# Sequence changes in a minibinder against a Celeribacter DUF6455 protein

The target was a DUF6455 domain-containing protein from Celeribacter.

Target sequence: MTKFGTFDTHAGLVERMASALGADLEEARQRGDGPTEEEARARVYRCISCTEPELCVKFLDAMRETGVPARAAPPYCRNKTDLERLASG

Starting binder: QTPEERELMQKNLALSLDIFQIPVKKTKRLLKKAEKEGNIKLYKRIKKVLTEMVYLFQDFQAMEEVDKSDFKEFLRKLDKLFSKILKIAASN

The predicted pose of the binder on its target:
């Protein structure tokens, strides 16, 4: 268990990373384009396995400050390929 | 990747985040001032360079390995872009 600790905490980080990349997971879910329950759970478990949650939060904070979408997730992100594919659409 | 390599990568990425915040915050103040003054041309010019600065930062954060030369090049490019923003603001 990382110091960030919970499933809900990491579900939040997944959502923040998707948003930083220009995708809105909640909006997609409301349109019926959201992930299956299995896909959503897998993303959170991959995020829980991440070794760099503190660096992730700093990156996400920086992207929020600029208002410019991130063109790529950081290399340590266990959801990098998945979320980048989602954002590109 | 060894624990030592991961620690070095974390340090370099964290430091770049701290350094990046300074020109970003100053640029945001310039954008807010231009917006307040209704100077749309200045706002757009500064915003365009800010976007380039953010892309430079994102490219650095996306590197899988960062050595001393990479970090120095990032700092040099960041300084050039921020200097460009300051020159644009001063010409107004």
């Amino acid at each position: 268990m990382t110091k960030f600790g919970t499933f809900d905490t990491h579900a939040g980080l997944v959502e923040r990373m998707a948003s930083a990349l220009g995708a809105d997971l909640e909006e997609a879910r409301q349109r019926g384009d959201g992930p299956t329950e299995e896909e959503a759970r897998a993303r959170v478990y991959r995020c829980i396995s991440c070794t760099e949650p503190e660096l992730c939060v700093k990156f996400l904070d920086a992207m929020r400050e600029t208002g410019v979408p991130a063109r790529a997730a950081p290399p340590y992100c266990r959801n990098k390929t998945d979320l980048e594919r989602l954002a590109s659409g | 990747q060894t624990p030592e390599e991961r620690e070095l990568m974390q340090k370099n990425l964290a430091l770049s985040l701290d350094i990046f915040q300074i020109p970003v915050k100053k640029t945001k103040r310039l954008l807010k001032k231009a917006e307040k003054e209704g100077n749309i041309k200045l706002y757009k010019r500064i915003k365009k360079v800010l976007t380039e600065m953010v892309y430079l930062f994102q490219d650095f954060q996306a590197m899988e390995e960062v050595d001393k030369s990479d970090f120095k090049e990032f700092l040099r490019k960041l300084d050039k872009l921020f200097s460009k923003i300051l020159k644009i603001a001063a010409s107004n």

All structures and effects of sequence changes described here were predicted by computation, not measured.

## Trial 1: L17V and Y55V

L17V and Y55V produced looser predicted binding than the starting design. In binder helix 1, L17 had rested against target L55, K58 and F59, whereas valine reached only K58. In helix 2, V55 still touched target R71 but lost the tyrosine's contact with target V68 and its backbone hydrogen bond to R71. Valine's short reach and modest helix propensity may have hurt at either site.

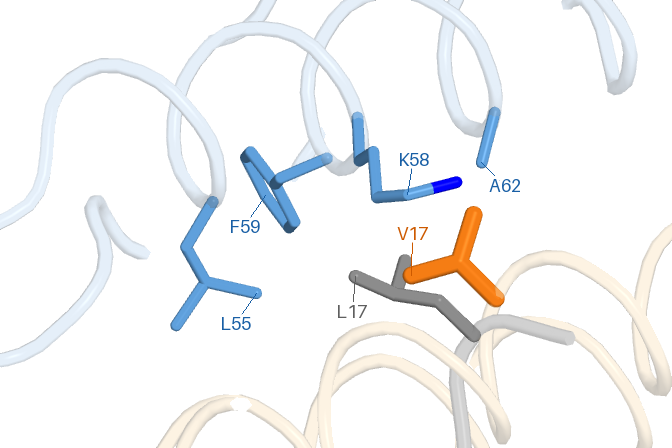
L17V beside target L55, K58, F59 and A62, with the old side chain gray, the new one orange and target residues blue. The close-ups each come from a single predicted structure, whose polar contacts are dashed; the description keeps to bonds found in a majority of the models.

## Trial 2: R6E and L17K

R6E with L17K was estimated to diminish binding. Position 6 made no consistent contact before or after. K17 left the leucine's largely nonpolar patch for a salt bridge with target E65, and the binder shifted, taking its F20 and V24 off target T66. A charge at 17 may have favored a poorer placement.

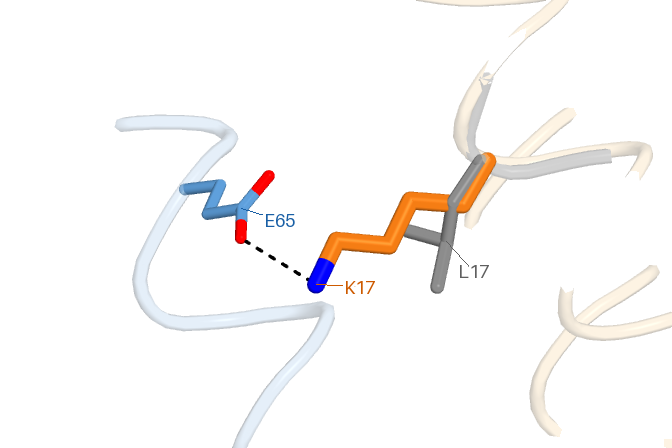
L17K and target E65, with the old binder overlaid on the new pose.

## Trial 3: L17F, F57S and Q58M

For L17F, F57S and Q58M, the predicted binding outlook was strongly negative, and the binder could not be placed reliably. Previously, F57 had covered target F59, A62 and M63, while Q58 had hydrogen-bonded to the target backbone at P69 and R71. Serine lacks the bulk for the first job and methionine the amide for the second, though neither change was tested alone.

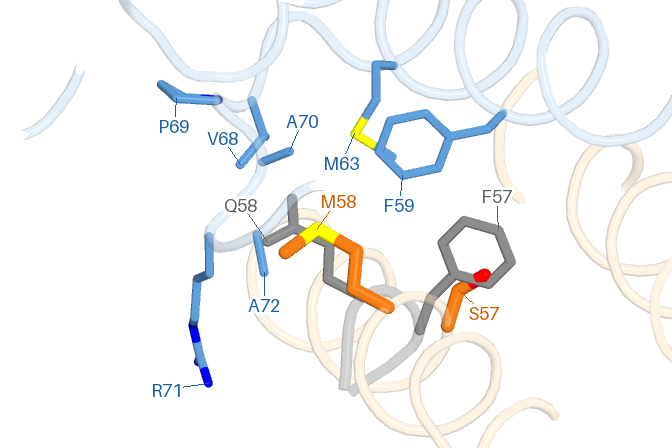
Q58M and F57S with target F59, M63 and V68 through A72.

## Trial 4: Q10A, L17P and F20E

The Q10A, L17P and F20E variant had much lower predicted affinity than the start, with no dependable bound structure. The original residues had touched target E52, the L55/K58/F59 patch and T66, respectively. Proline probably disrupted helix 1, but shortening residue 10 or putting a charge at 20 could also have contributed.

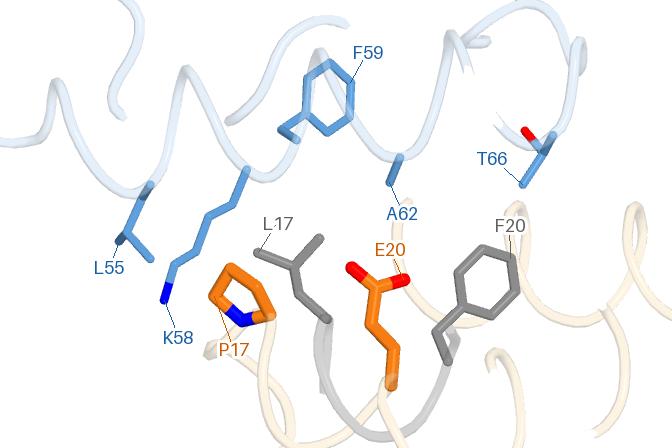
L17P and F20E with target L55, K58, F59, A62 and T66.

## Trial 5: Q10I

After Q10I, predicted affinity was higher, and this variant became the current lead. Glutamine had touched only target E52, while isoleucine also reached L55 and Y76, suggesting that a hydrophobic side chain suited these neighbors. Nearby, binder R6 gained a hydrogen bond to target T51, and binder M9 and L13 settled against target P75. Binder V54 lost contact with target M63.

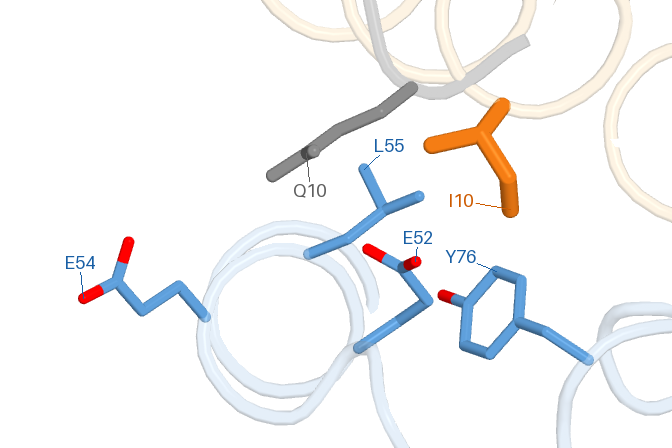
Q10I with target E52, E54, L55 and Y76.

## Trial 6: L17Q and D59T

L17Q and D59T gave predicted binding roughly equivalent to the current lead's and were not kept. Q17 stayed against target L55 and K58 and added a hydrogen bond to the L55 backbone. T59 only grazed target R71, where aspartate had formed a salt bridge. Either that bridge mattered little or the new bond offset its loss.

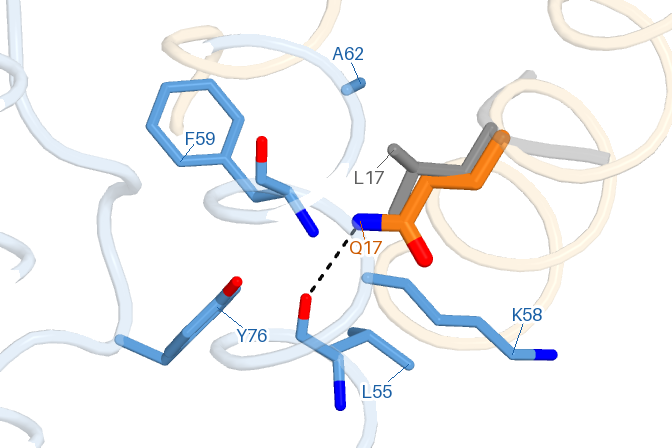
L17Q among target L55, K58, F59, A62 and Y76.

## Trial 7: Y55L

Y55L was estimated to leave binding about unchanged, so tyrosine stayed. Leucine kept contact with target R71 but lost V68, whose backbone gained a hydrogen bond with binder Q58. The aromatic ring therefore seemed dispensable here.

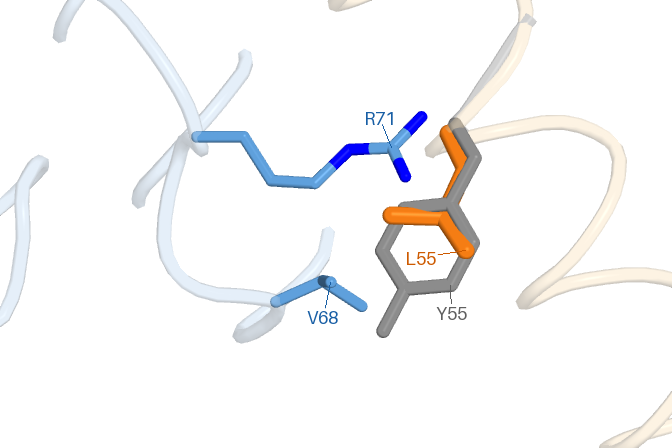
Y55L beside target V68 and R71.

## Trial 8: L17Y and D18G

The computed binding outlook for L17Y with D18G was negative. Tyrosine lay against target K58 and A62, giving up L55 and F59, and glycine removed the salt bridge from binder D18 to target K58. Binder F20 also lost target T66. Glycine tends to destabilize helices, so the decline could not be pinned on the tyrosine.

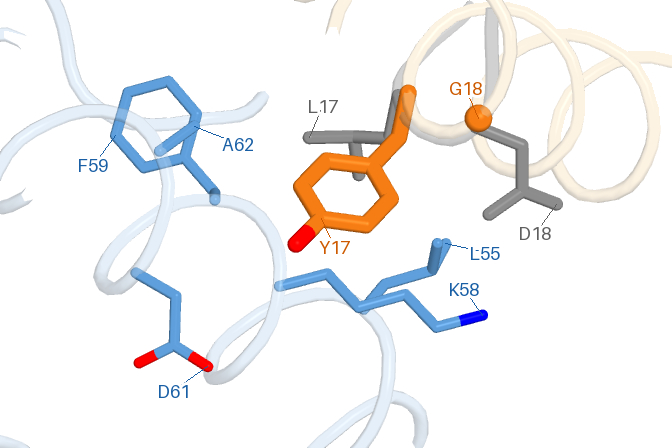
L17Y and D18G with target L55, K58, F59, D61 and A62.

## Trial 9: F20V, Q58R and E64D

The F20V, Q58R and E64D variant fell far below the current lead in predicted affinity and had no trustworthy placement. In the lead, F20 had touched target T66, E64 had only brushed target P75, and Q58 had bonded to the target loop at P69 and R71. A long, positive arginine plausibly fitted badly beside R71, although the three effects were not separated.

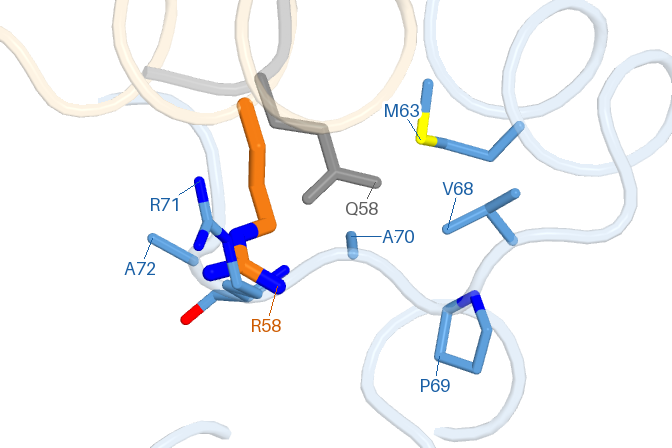
Q58R with target M63 and V68 through A72, the variant overlaid on the earlier design's pose.

## Trial 10: M9K and V54T

After M9K and V54T, modelled affinity was higher, and both joined Q10I in the current lead. K9 touched target P75 as methionine had. T54 kept valine's contacts with target T66 and V68 and added M63.

Helix 2 also engaged more of the target: binder K47 hydrogen-bonded to the target T66 backbone, binder L50 touched T66, and binder T51 met target V68. Some packing on target L55 and F59 was lost. Threonine, shaped like valine but more polar, may have suited this partly polar surface, though K9 could share the credit.

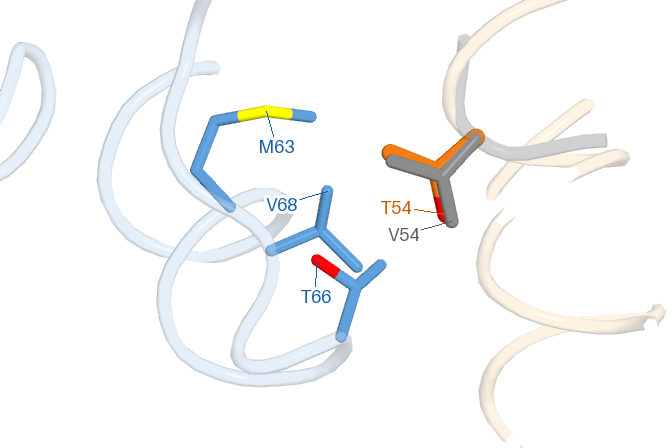
V54T against target M63, T66 and V68.

## Trial 11: Q21M

Q21M produced about the same predicted binding as the current lead and was not adopted in this trial. Glutamine had only skimmed target K58 and A62, whereas methionine lay against A62 and E65. The added packing brought no clear benefit, for reasons the contacts did not reveal.

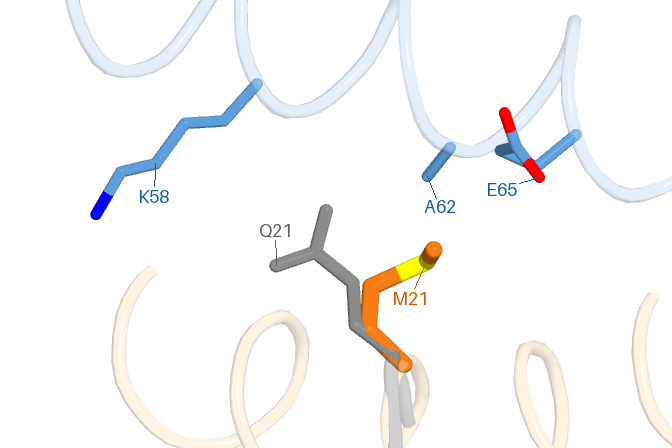
Q21M near target K58, A62 and E65.

## Trial 12: R6K, D18P and K28L

R6K, D18P and K28L were estimated to diminish binding sharply. K6 lost arginine's hydrogen bond to target T51 and salt bridge to E52, and P18 lost the bridge to target K58. L28 still touched target E65 but could not hydrogen-bond to its backbone. Binder K47, L50 and T51 also disengaged. The lost polar contacts and a proline within helix 1 were both plausible causes.

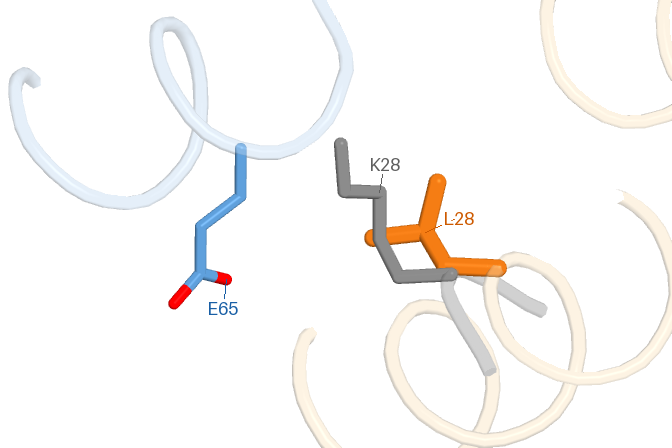
K28L beside target E65.

## Trial 13: L17Y, Q21M and F57Y

For L17Y, Q21M and F57Y, the predicted binding outlook was positive, and all three entered the current lead. Y17 kept target K58 and exchanged F59 for D61 and A62. M21 met target A62 and E65, while Y57 kept target M63 and moved from F59 to A62. Binder F20 also reached target A62, and binder Q58 picked up target F59.

Alanine's small side chain may have let these larger residues gather around it. Since Q21M alone had been neutral and L17Y had fared worse alongside D18G, the gain could have come from either tyrosine or from the combination.

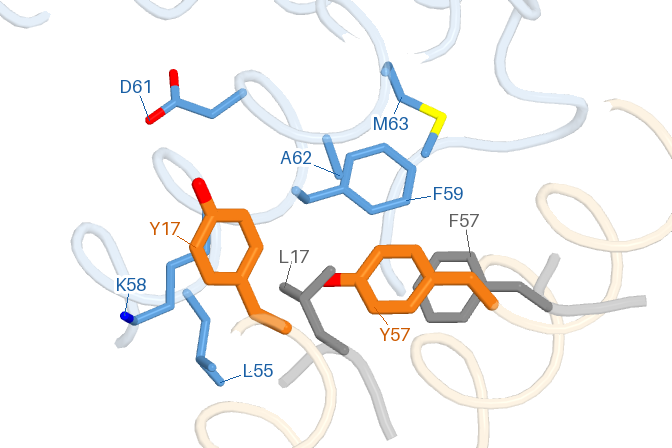
L17Y and F57Y with target L55, K58, F59, D61, A62 and M63.

## Trial 14: Q61Y, A62Y and E64Y

The binder carrying Q61Y, A62Y and E64Y had lower predicted affinity than the current lead. Y61 kept target F59 and added a hydrogen bond to the L55 backbone. Binder positions 62 and 64 had scarcely reached target P75; now Y62 bonded to the target backbone at R71 and A72, and Y64 rested on P75. Binder K47 lost its bond to target T66, but the contacts, mostly gains, did not readily explain the decline.

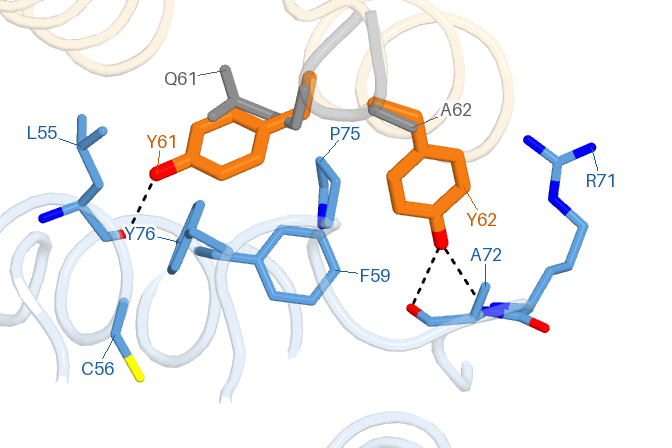
Q61Y and A62Y with target L55, C56, F59, R71, A72, P75 and Y76.

## Trial 15: Q58L

After Q58L, predicted affinity was much lower. Leucine preserved the packing against target F59, M63 and A70 but lost glutamine's hydrogen bonds to the P69 and R71 backbone and the R71 side chain. Binder Y55's backbone bond to R71 went too, although binder D18 regained its salt bridge to target K58. With packing retained, this single change pointed to the amide's hydrogen bonds as the important feature.

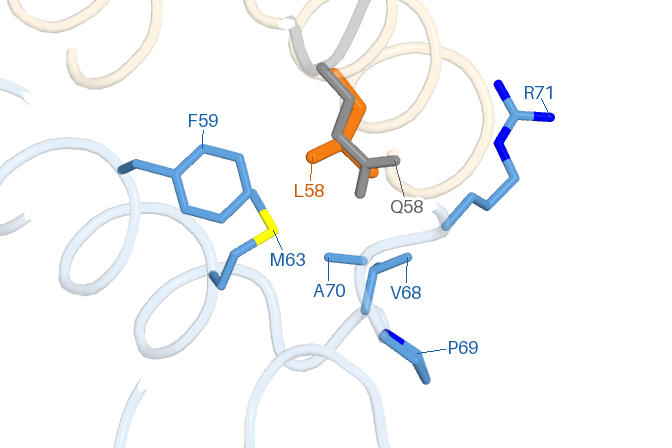
Q58L with target F59, M63 and V68 through R71.

## Trial 16: A14Y

A14Y gave computed binding similar to the current lead's and was not retained. Alanine had touched target K58, and tyrosine extended to E54 and L55 as well. The site apparently had room for a ring but little need of one.

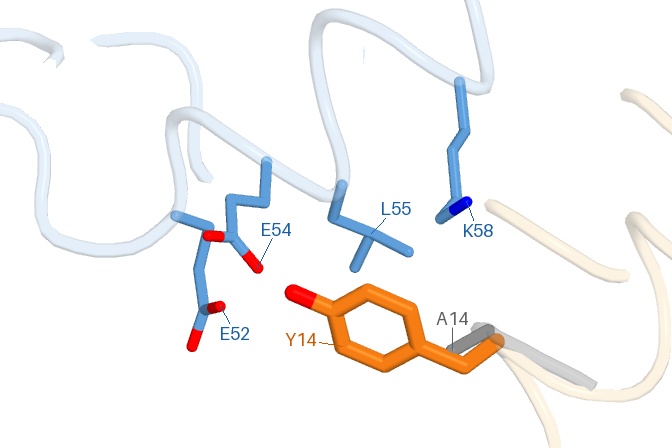
A14Y near target E52, E54, L55 and K58.

## The best design and what the target wanted

The best design came from trial 13. It carried M9K, Q10I, L17Y, Q21M, V54T and F57Y, and its predicted binding was far better than the start's.

Final binder: QTPEERELKIKNLALSYDIFMIPVKKTKRLLKKAEKEGNIKLYKRIKKVLTEMTYLYQDFQAMEEVDKSDFKEFLRKLDKLFSKILKIAASN

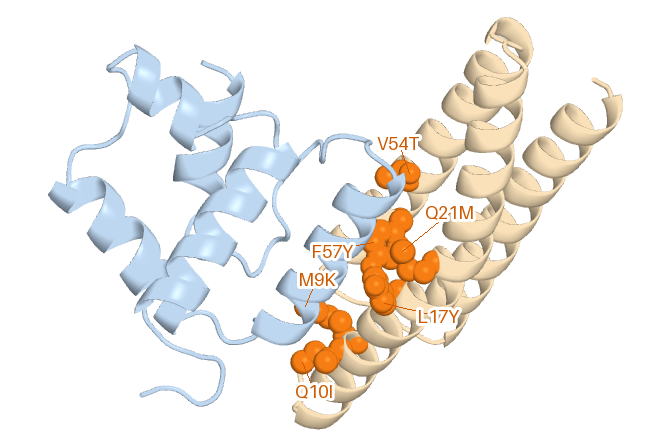
The final complex, with the target pale blue, the binder pale orange and side chains differing from the start as orange spheres.

The predictions most clearly favored glutamine at binder position 58, hydrogen-bonded to the target's P69–R71 loop, and hydrophobic isoleucine at 10, beside target E52 and L55. They also favored large side chains around target A62 (binder Y17, M21 and Y57) and a compact threonine at 54 near target M63, T66 and V68, although these gains came only in combinations. Binder R6, K28 and D59 supplied salt bridges to target E52, E65 and R71, whose separate value was untested. Binder positions 14 and 55 tolerated tyrosine and leucine, respectively.

The predictions disfavored replacing binder Q58, along with combinations that put proline or glycine into helix 1, valine or lysine at 17, or smaller residues at 20 or 57. A cluster of tyrosines at 61, 62 and 64 also fared worse, so extra contact alone was an unreliable guide to predicted affinity.